The target was a response regulatory domain-containing protein from Pseudomonadota.

Target sequence: MVNETTRSDDDRPVILLVEDEALTIMDLGDVLEDGGYETVQCASAERALGILQTRTDIRGLITDVELSGKVNGFDLANAVSEARPTLPIVIVSGRAAPDPERIPAGARFISRPCTGEDILQQIQSLIPC

Starting nanobody, numbered sequentially along the chain: QVQLQESGGGLVQAGGSLRLSCTASGRTSDTFYTGWFRQAPGKEREFVATVLWGGGVIDYADSVKGRFTISRDNAKNTVYLQMNSLKPEDTAVYYCAASALGPGGDEEDYAYWGQGTQVTVSS

Modelled complex:
Amino acid sequence: MVNETTRSDDDRPVILLVEDEALTIMDLGDVLEDGGYETVQCASAERALGILQTRTDIRGLITDVELSGKVNGFDLANAVSEARPTLPIVIVSGRAAPDPERIPAGARFISRPCTGEDILQQIQSLIPC
Amino acid sequence: QVQLQESGGGLVQAGGSLRLSCTASGRTSDTFYTGWFRQAPGKEREFVATVLWGGGVIDYADSVKGRFTISRDNAKNTVYLQMNSLKPEDTAVYYCAASALGPGGDEEDYAYWGQGTQVTVSS
């Protein structure tokens, strides 16, 4: 007799996604949810900081670098790394390679072009589900 | 619960300088921004400056740009406001405030407040 336990939705790791392009964030959200994660999505770094204040169940952060507003994805990642130093962070950029000093220690960086599956693989290695 | 304590206020001549300090106690993981507001007699409280912890983003009200500098000492959980080239219109009670909800000048975004310190600039 084989008893296979399916993970319940209540146990899915919650990933915060920060991207100001609506179709991009929806597509990434779909890929991650198909991969066994729950997602919380927002369009700005400022909103992401507010969510992190109120949600203690966030298990990871994925942010694009170029965000509208005063706080970009590097600023966000560094603020979050200082406040929550064990939280996994993935930074996604379509522009020139970053100055290494701008990336928080332990954060992962992915250059575009990349697929949602590429990003999912990074998350799976940091936060197995 | 974050508690904020301001210090460094006082009387100074126009053209002079003063440095305000704001020391936070309690859990700082709940707040990403620390900033300064001020309230002159008979006026509404107005934004002066803010800094994002860790990220380094700084913003100033137009009226103080080039004269005031906000900075943070991470080891002491302290934010400073260096005020140079002070003018009589800078006379106000200065409040330290902390928030997790975002940068900028809206006092509604700031959840924690100090009791204020008086700055008086004489001509």

All structures and binding effects described here were model predictions, and experiments might show otherwise.

The first design carried G55Q in CDR2, where the binder's Gly55 only grazed target Asp75, Asn78 and Ala79. It was predicted to bind far more weakly than its parent, the starting nanobody. No reliable binding pose emerged, perhaps because the loop lay too close to the target helix to admit a glutamine.

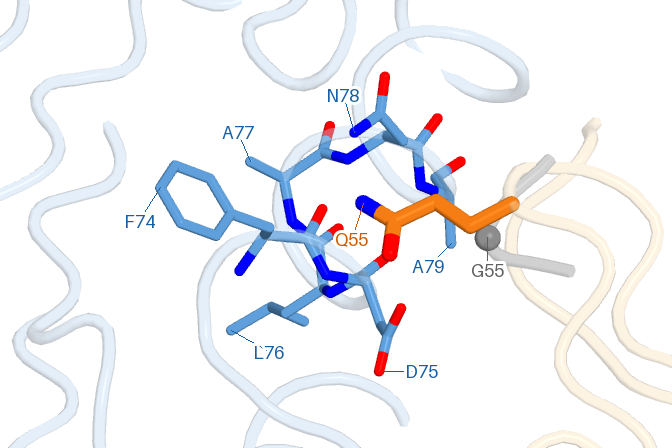
G55Q laid onto the parent's pose near target Asp75, Asn78 and Ala79, with the old side chain gray, the new one orange and target residues blue. In every panel, a dashed line is a polar contact in that particular model; some don't hold up in repeat predictions, and the text doesn't count them.

In CDR1, F32R replaced a phenylalanine that rested against target Leu49, Ala79 and Ala83. The change was computed to be strongly unfavorable, and the binder could not be placed with confidence. Burying a charged group among these nonpolar side chains was probably costly.

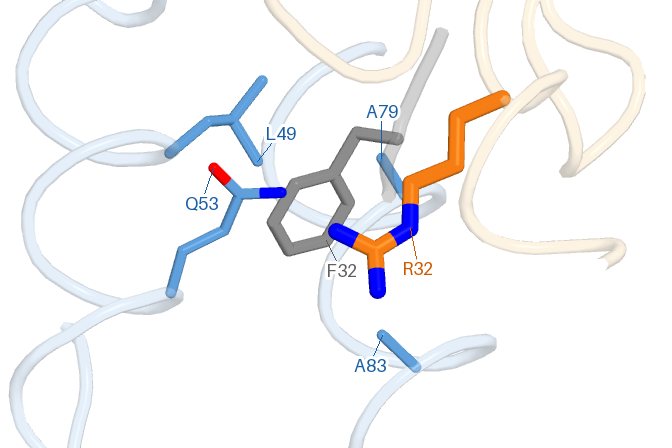
F32R with target Leu49, Gln53, Ala79 and Ala83.

G102S added a small polar side chain to a CDR3 glycine that brushed target Glu46. Predicted binding was essentially unchanged, and the parent was kept. The serine formed no persistent contact with the target, so its hydroxyl apparently contributed little.

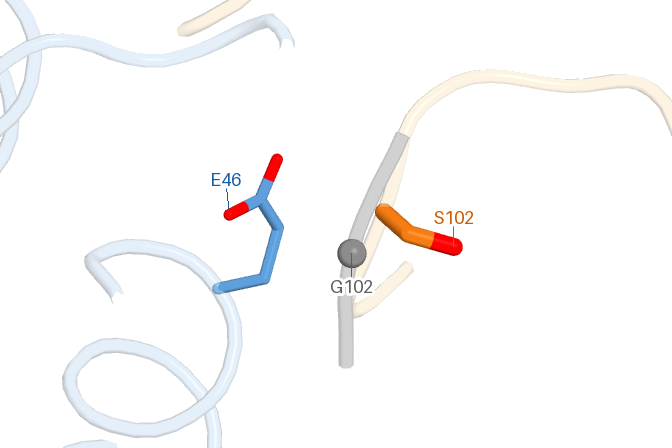
G102S beside target Glu46.

The next change, G54K, altered a CDR2 glycine whose backbone hydrogen-bonded to target Glu82. This design was predicted to bind much more weakly and had no dependable pose. Although lysine could in principle pair with glutamate, the loop may have needed glycine's small size or backbone freedom.

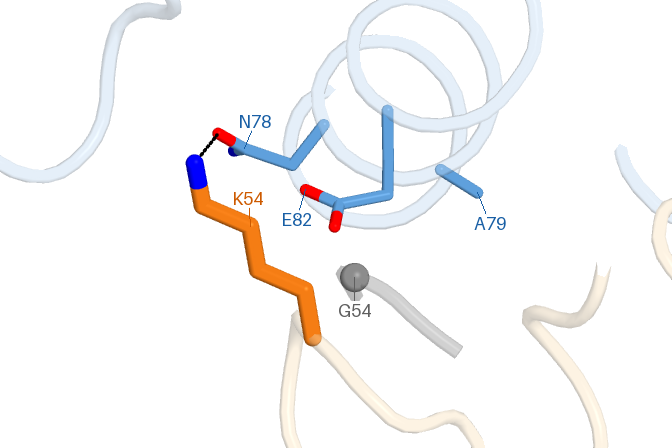
G54K with target Asn78, Ala79 and Glu82.

F32M substituted methionine for the ring lying on target Leu49, Ala79 and Ala83. Far weaker binding was predicted, and the binder's placement was uncertain. Hydrophobicity alone therefore seemed insufficient, possibly because a flexible chain could not reproduce the broad, flat face of phenylalanine.

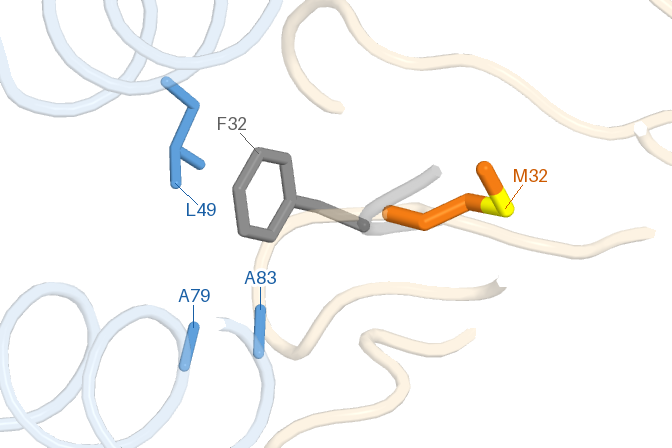
F32M laid onto the parent's pose, with target Leu49, Ala79 and Ala83.

With G54A, the glycine bonded to target Glu82 received just a methyl group. The change was computed to be unfavorable, though less severely than lysine. The pose was again unresolved, suggesting that even a minimal side chain crowded the site or disturbed the turn.

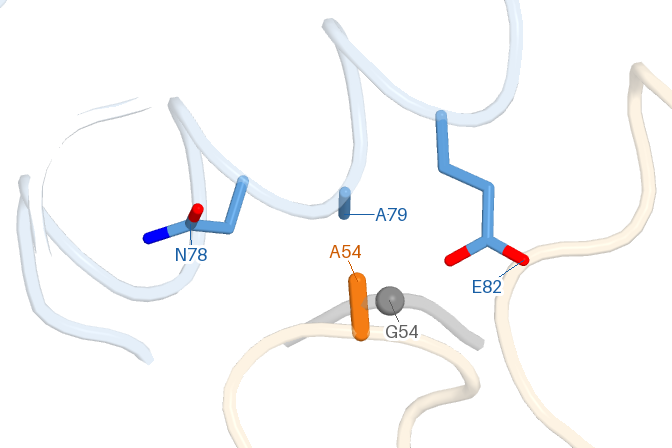
G54A with target Asn78, Ala79 and Glu82.

A100L enlarged a CDR3 alanine that sat against target Gln53. The design was predicted to bind about as tightly as the parent and was not carried forward. The binder's Leu100 made a backbone hydrogen bond to Gln53, which its Phe32 also now touched, but these contacts brought no evident benefit.

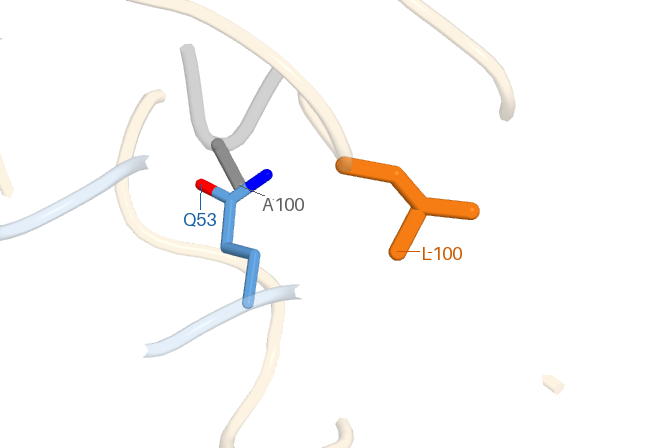
A100L beside target Gln53.

A100Y put an aromatic residue in place of the same alanine next to target Gln53. This was computed to be highly unfavorable, with no well-defined complex. Since leucine had been tolerated, the longer, more rigid tyrosine may have exceeded the available space.

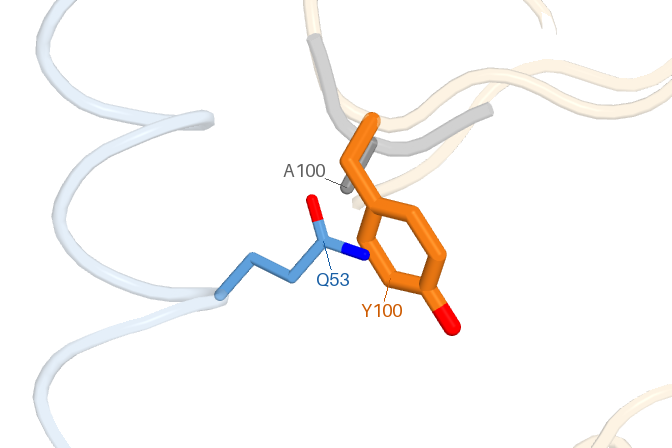
A100Y laid onto the parent's pose, beside target Gln53.

G54Q introduced a neutral, polar side chain where the binder's backbone bonded to target Glu82. The nanobody was predicted to bind far more weakly and lacked a reliable pose. Together with lysine and alanine, this pointed to a need for glycine itself, whatever the charge of its replacement.

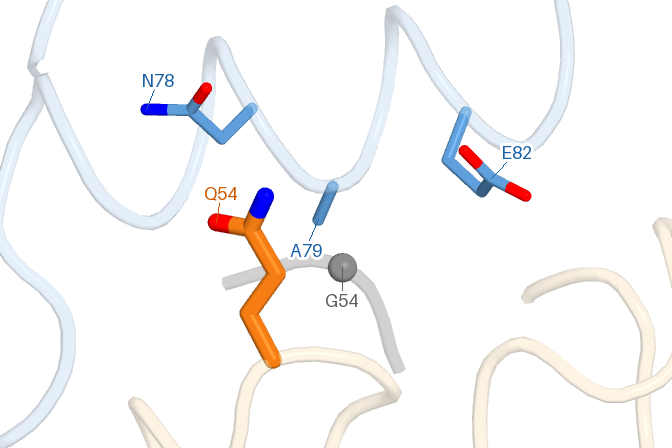
G54Q with target Asn78, Ala79 and Glu82.

W53A removed a CDR2 tryptophan ring that made only glancing contact with target Ala79 and Glu82. The design was predicted to bind much more tightly and became the parent. The binder's Ala53 settled against Ala79, its framework Asn74 reached Glu82, and its Ala100 gained a backbone hydrogen bond to target Gln53. The bulky indole had plausibly held the two surfaces apart.

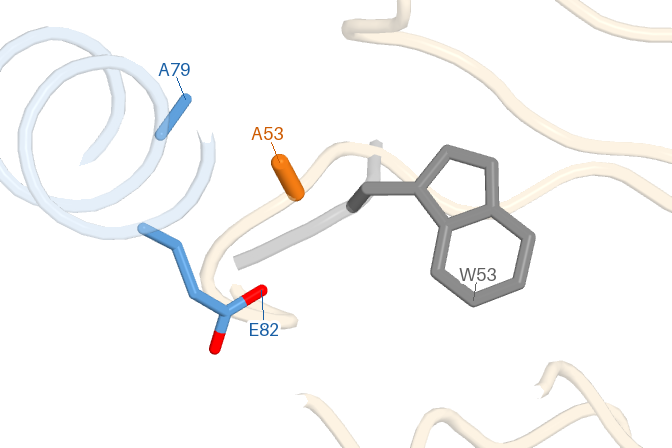
W53A with target Ala79 and Glu82.

On this background, L52Y replaced the binder's CDR2 leucine, which nestled against target Val71, Asp75 and Ala79. The computed effect was strongly unfavorable. No trustworthy pose was obtained, and tyrosine may have been too large or too polar for the space that leucine filled.

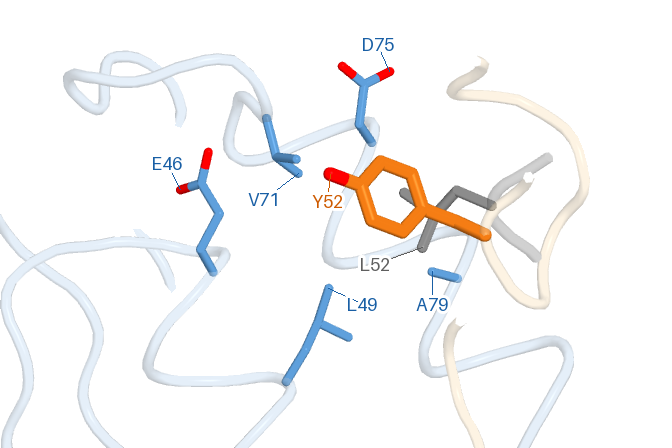
L52Y with target Glu46, Leu49, Val71, Asp75 and Ala79.

G56L placed a hydrophobic side chain on a CDR2 glycine that scarcely reached target Asp75. The change was computed to be roughly neutral and was not retained. The leucine leaned on target Asn78, so there seemed to be room here, although a polar partner probably offered it little.

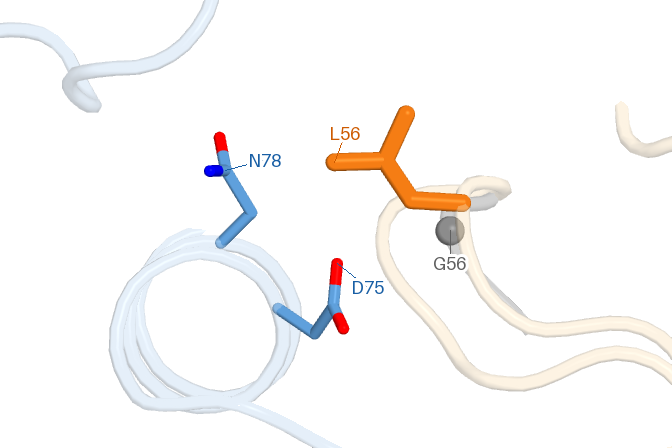
G56L with target Asp75 and Asn78.

F32H exchanged the phenylalanine that, in the current parent, contacted target Leu49, Leu52, Gln53, Ala79, Val80 and Ala83. The design was predicted to bind far more weakly, and its pose was uncertain. Histidine preserved an aromatic ring, but presumably one too small and polar for this largely hydrophobic patch.

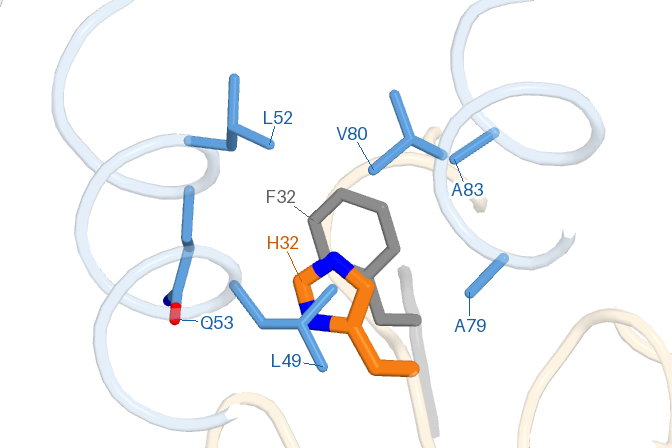
F32H with target Leu49, Leu52, Gln53, Ala79, Val80 and Ala83.

D59E lengthened by one methylene the CDR2 aspartate that formed a salt bridge with target Lys70. Computed to be strongly favorable, it joined W53A in the parent. Glu59 kept the salt bridge and also lay against the lysine. The binder's Asp30 gave up a salt bridge with target Arg84 and instead rested on target Gln53, with a backbone hydrogen bond. In CDR3, the backbone hydrogen bond to Gln53 passed from Ala100 to Gly102. The longer reach may have let the binder seat itself better while preserving the charge pair.

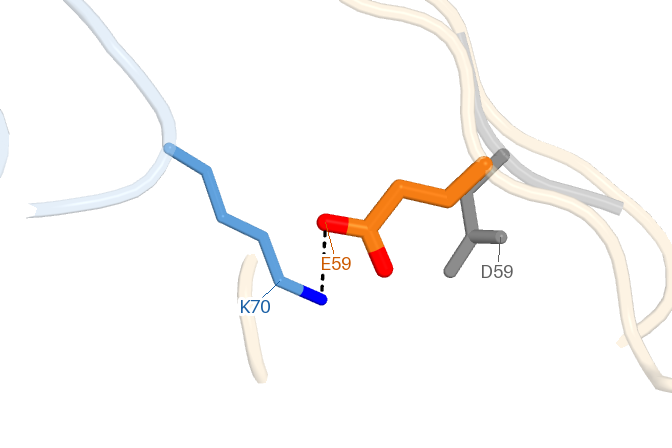
D59E beside target Lys70.

P103G removed the ring of a CDR3 proline lying against target Glu46 and Leu49. Much weaker binding was predicted. The glycine held no lasting target contact, and the neighbouring Gly102 lost its hydrogen bond to target Gln53, although the binder's Asp30 regained its salt bridge with target Arg84. Proline likely supplied both contact surface and loop rigidity.

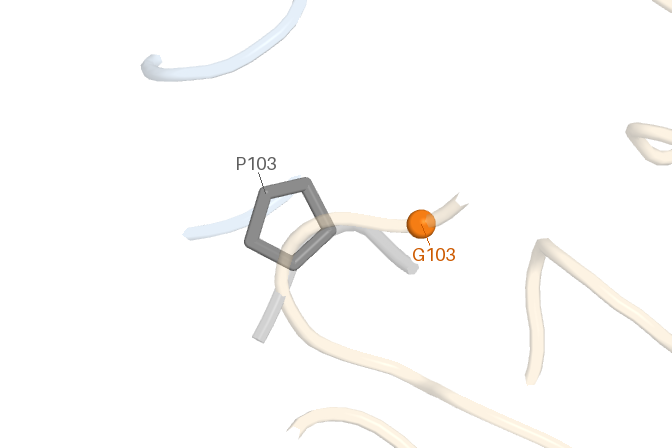
P103G, with the parent laid onto the new pose.

L52V shortened the binder leucine that contacted target Val71, Asp75 and Ala79. This design was predicted to bind far more weakly than the parent. Valine only skimmed target Leu49 and Ala79. The binder's Asp30 and Gly102 also lost their hydrogen bonds to target Gln53, and its Pro103 parted from Leu49. Taken with the tyrosine result, this suggested that leucine's particular size and shape helped seat the whole interface.

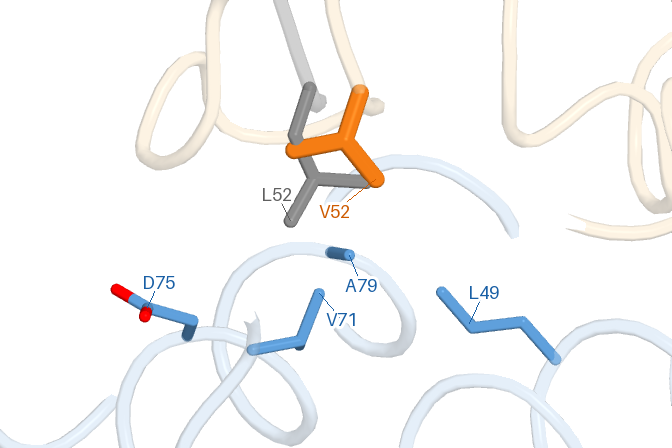
L52V with target Leu49, Val71, Asp75 and Ala79.

The best design overall combined W53A and D59E. It was predicted to bind far more tightly than the starting nanobody, and its interface was modelled with confidence.

Final sequence: QVQLQESGGGLVQAGGSLRLSCTASGRTSDTFYTGWFRQAPGKEREFVATVLAGGGVIEYADSVKGRFTISRDNAKNTVYLQMNSLKPEDTAVYYCAASALGPGGDEEDYAYWGQGTQVTVSS

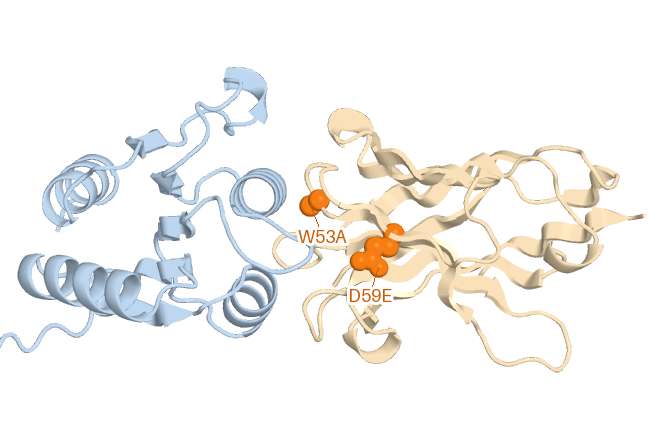
The final complex, with the target pale blue, the binder pale orange and the side chains changed by W53A and D59E as orange spheres.

The predictions favored a binder that fitted closely against the largely nonpolar helical surface around target Leu49 and Ala79. On the binder, this meant a nonpolar aromatic ring at Phe32, a medium-sized aliphatic chain at Leu52, a small residue at position 53 and a rigid proline at 103. Polar contacts surrounded this core. Binder Glu59, preferred over aspartate, paired with target Lys70, while binder Asp30 and Gly102 made backbone hydrogen bonds to target Gln53. Target Glu82 was held by the backbone of binder Gly54 and by a salt bridge from framework Arg72, which was never varied.

Leucine at binder position 56 or 100 and serine at 102 were tolerated without predicted gain. The predictions argued against replacing Gly54, introducing glutamine at 55, placing bulky aromatics at 52, 53 or 100, trimming Leu52 or Pro103, and giving position 32 a charged, polar or flexible side chain.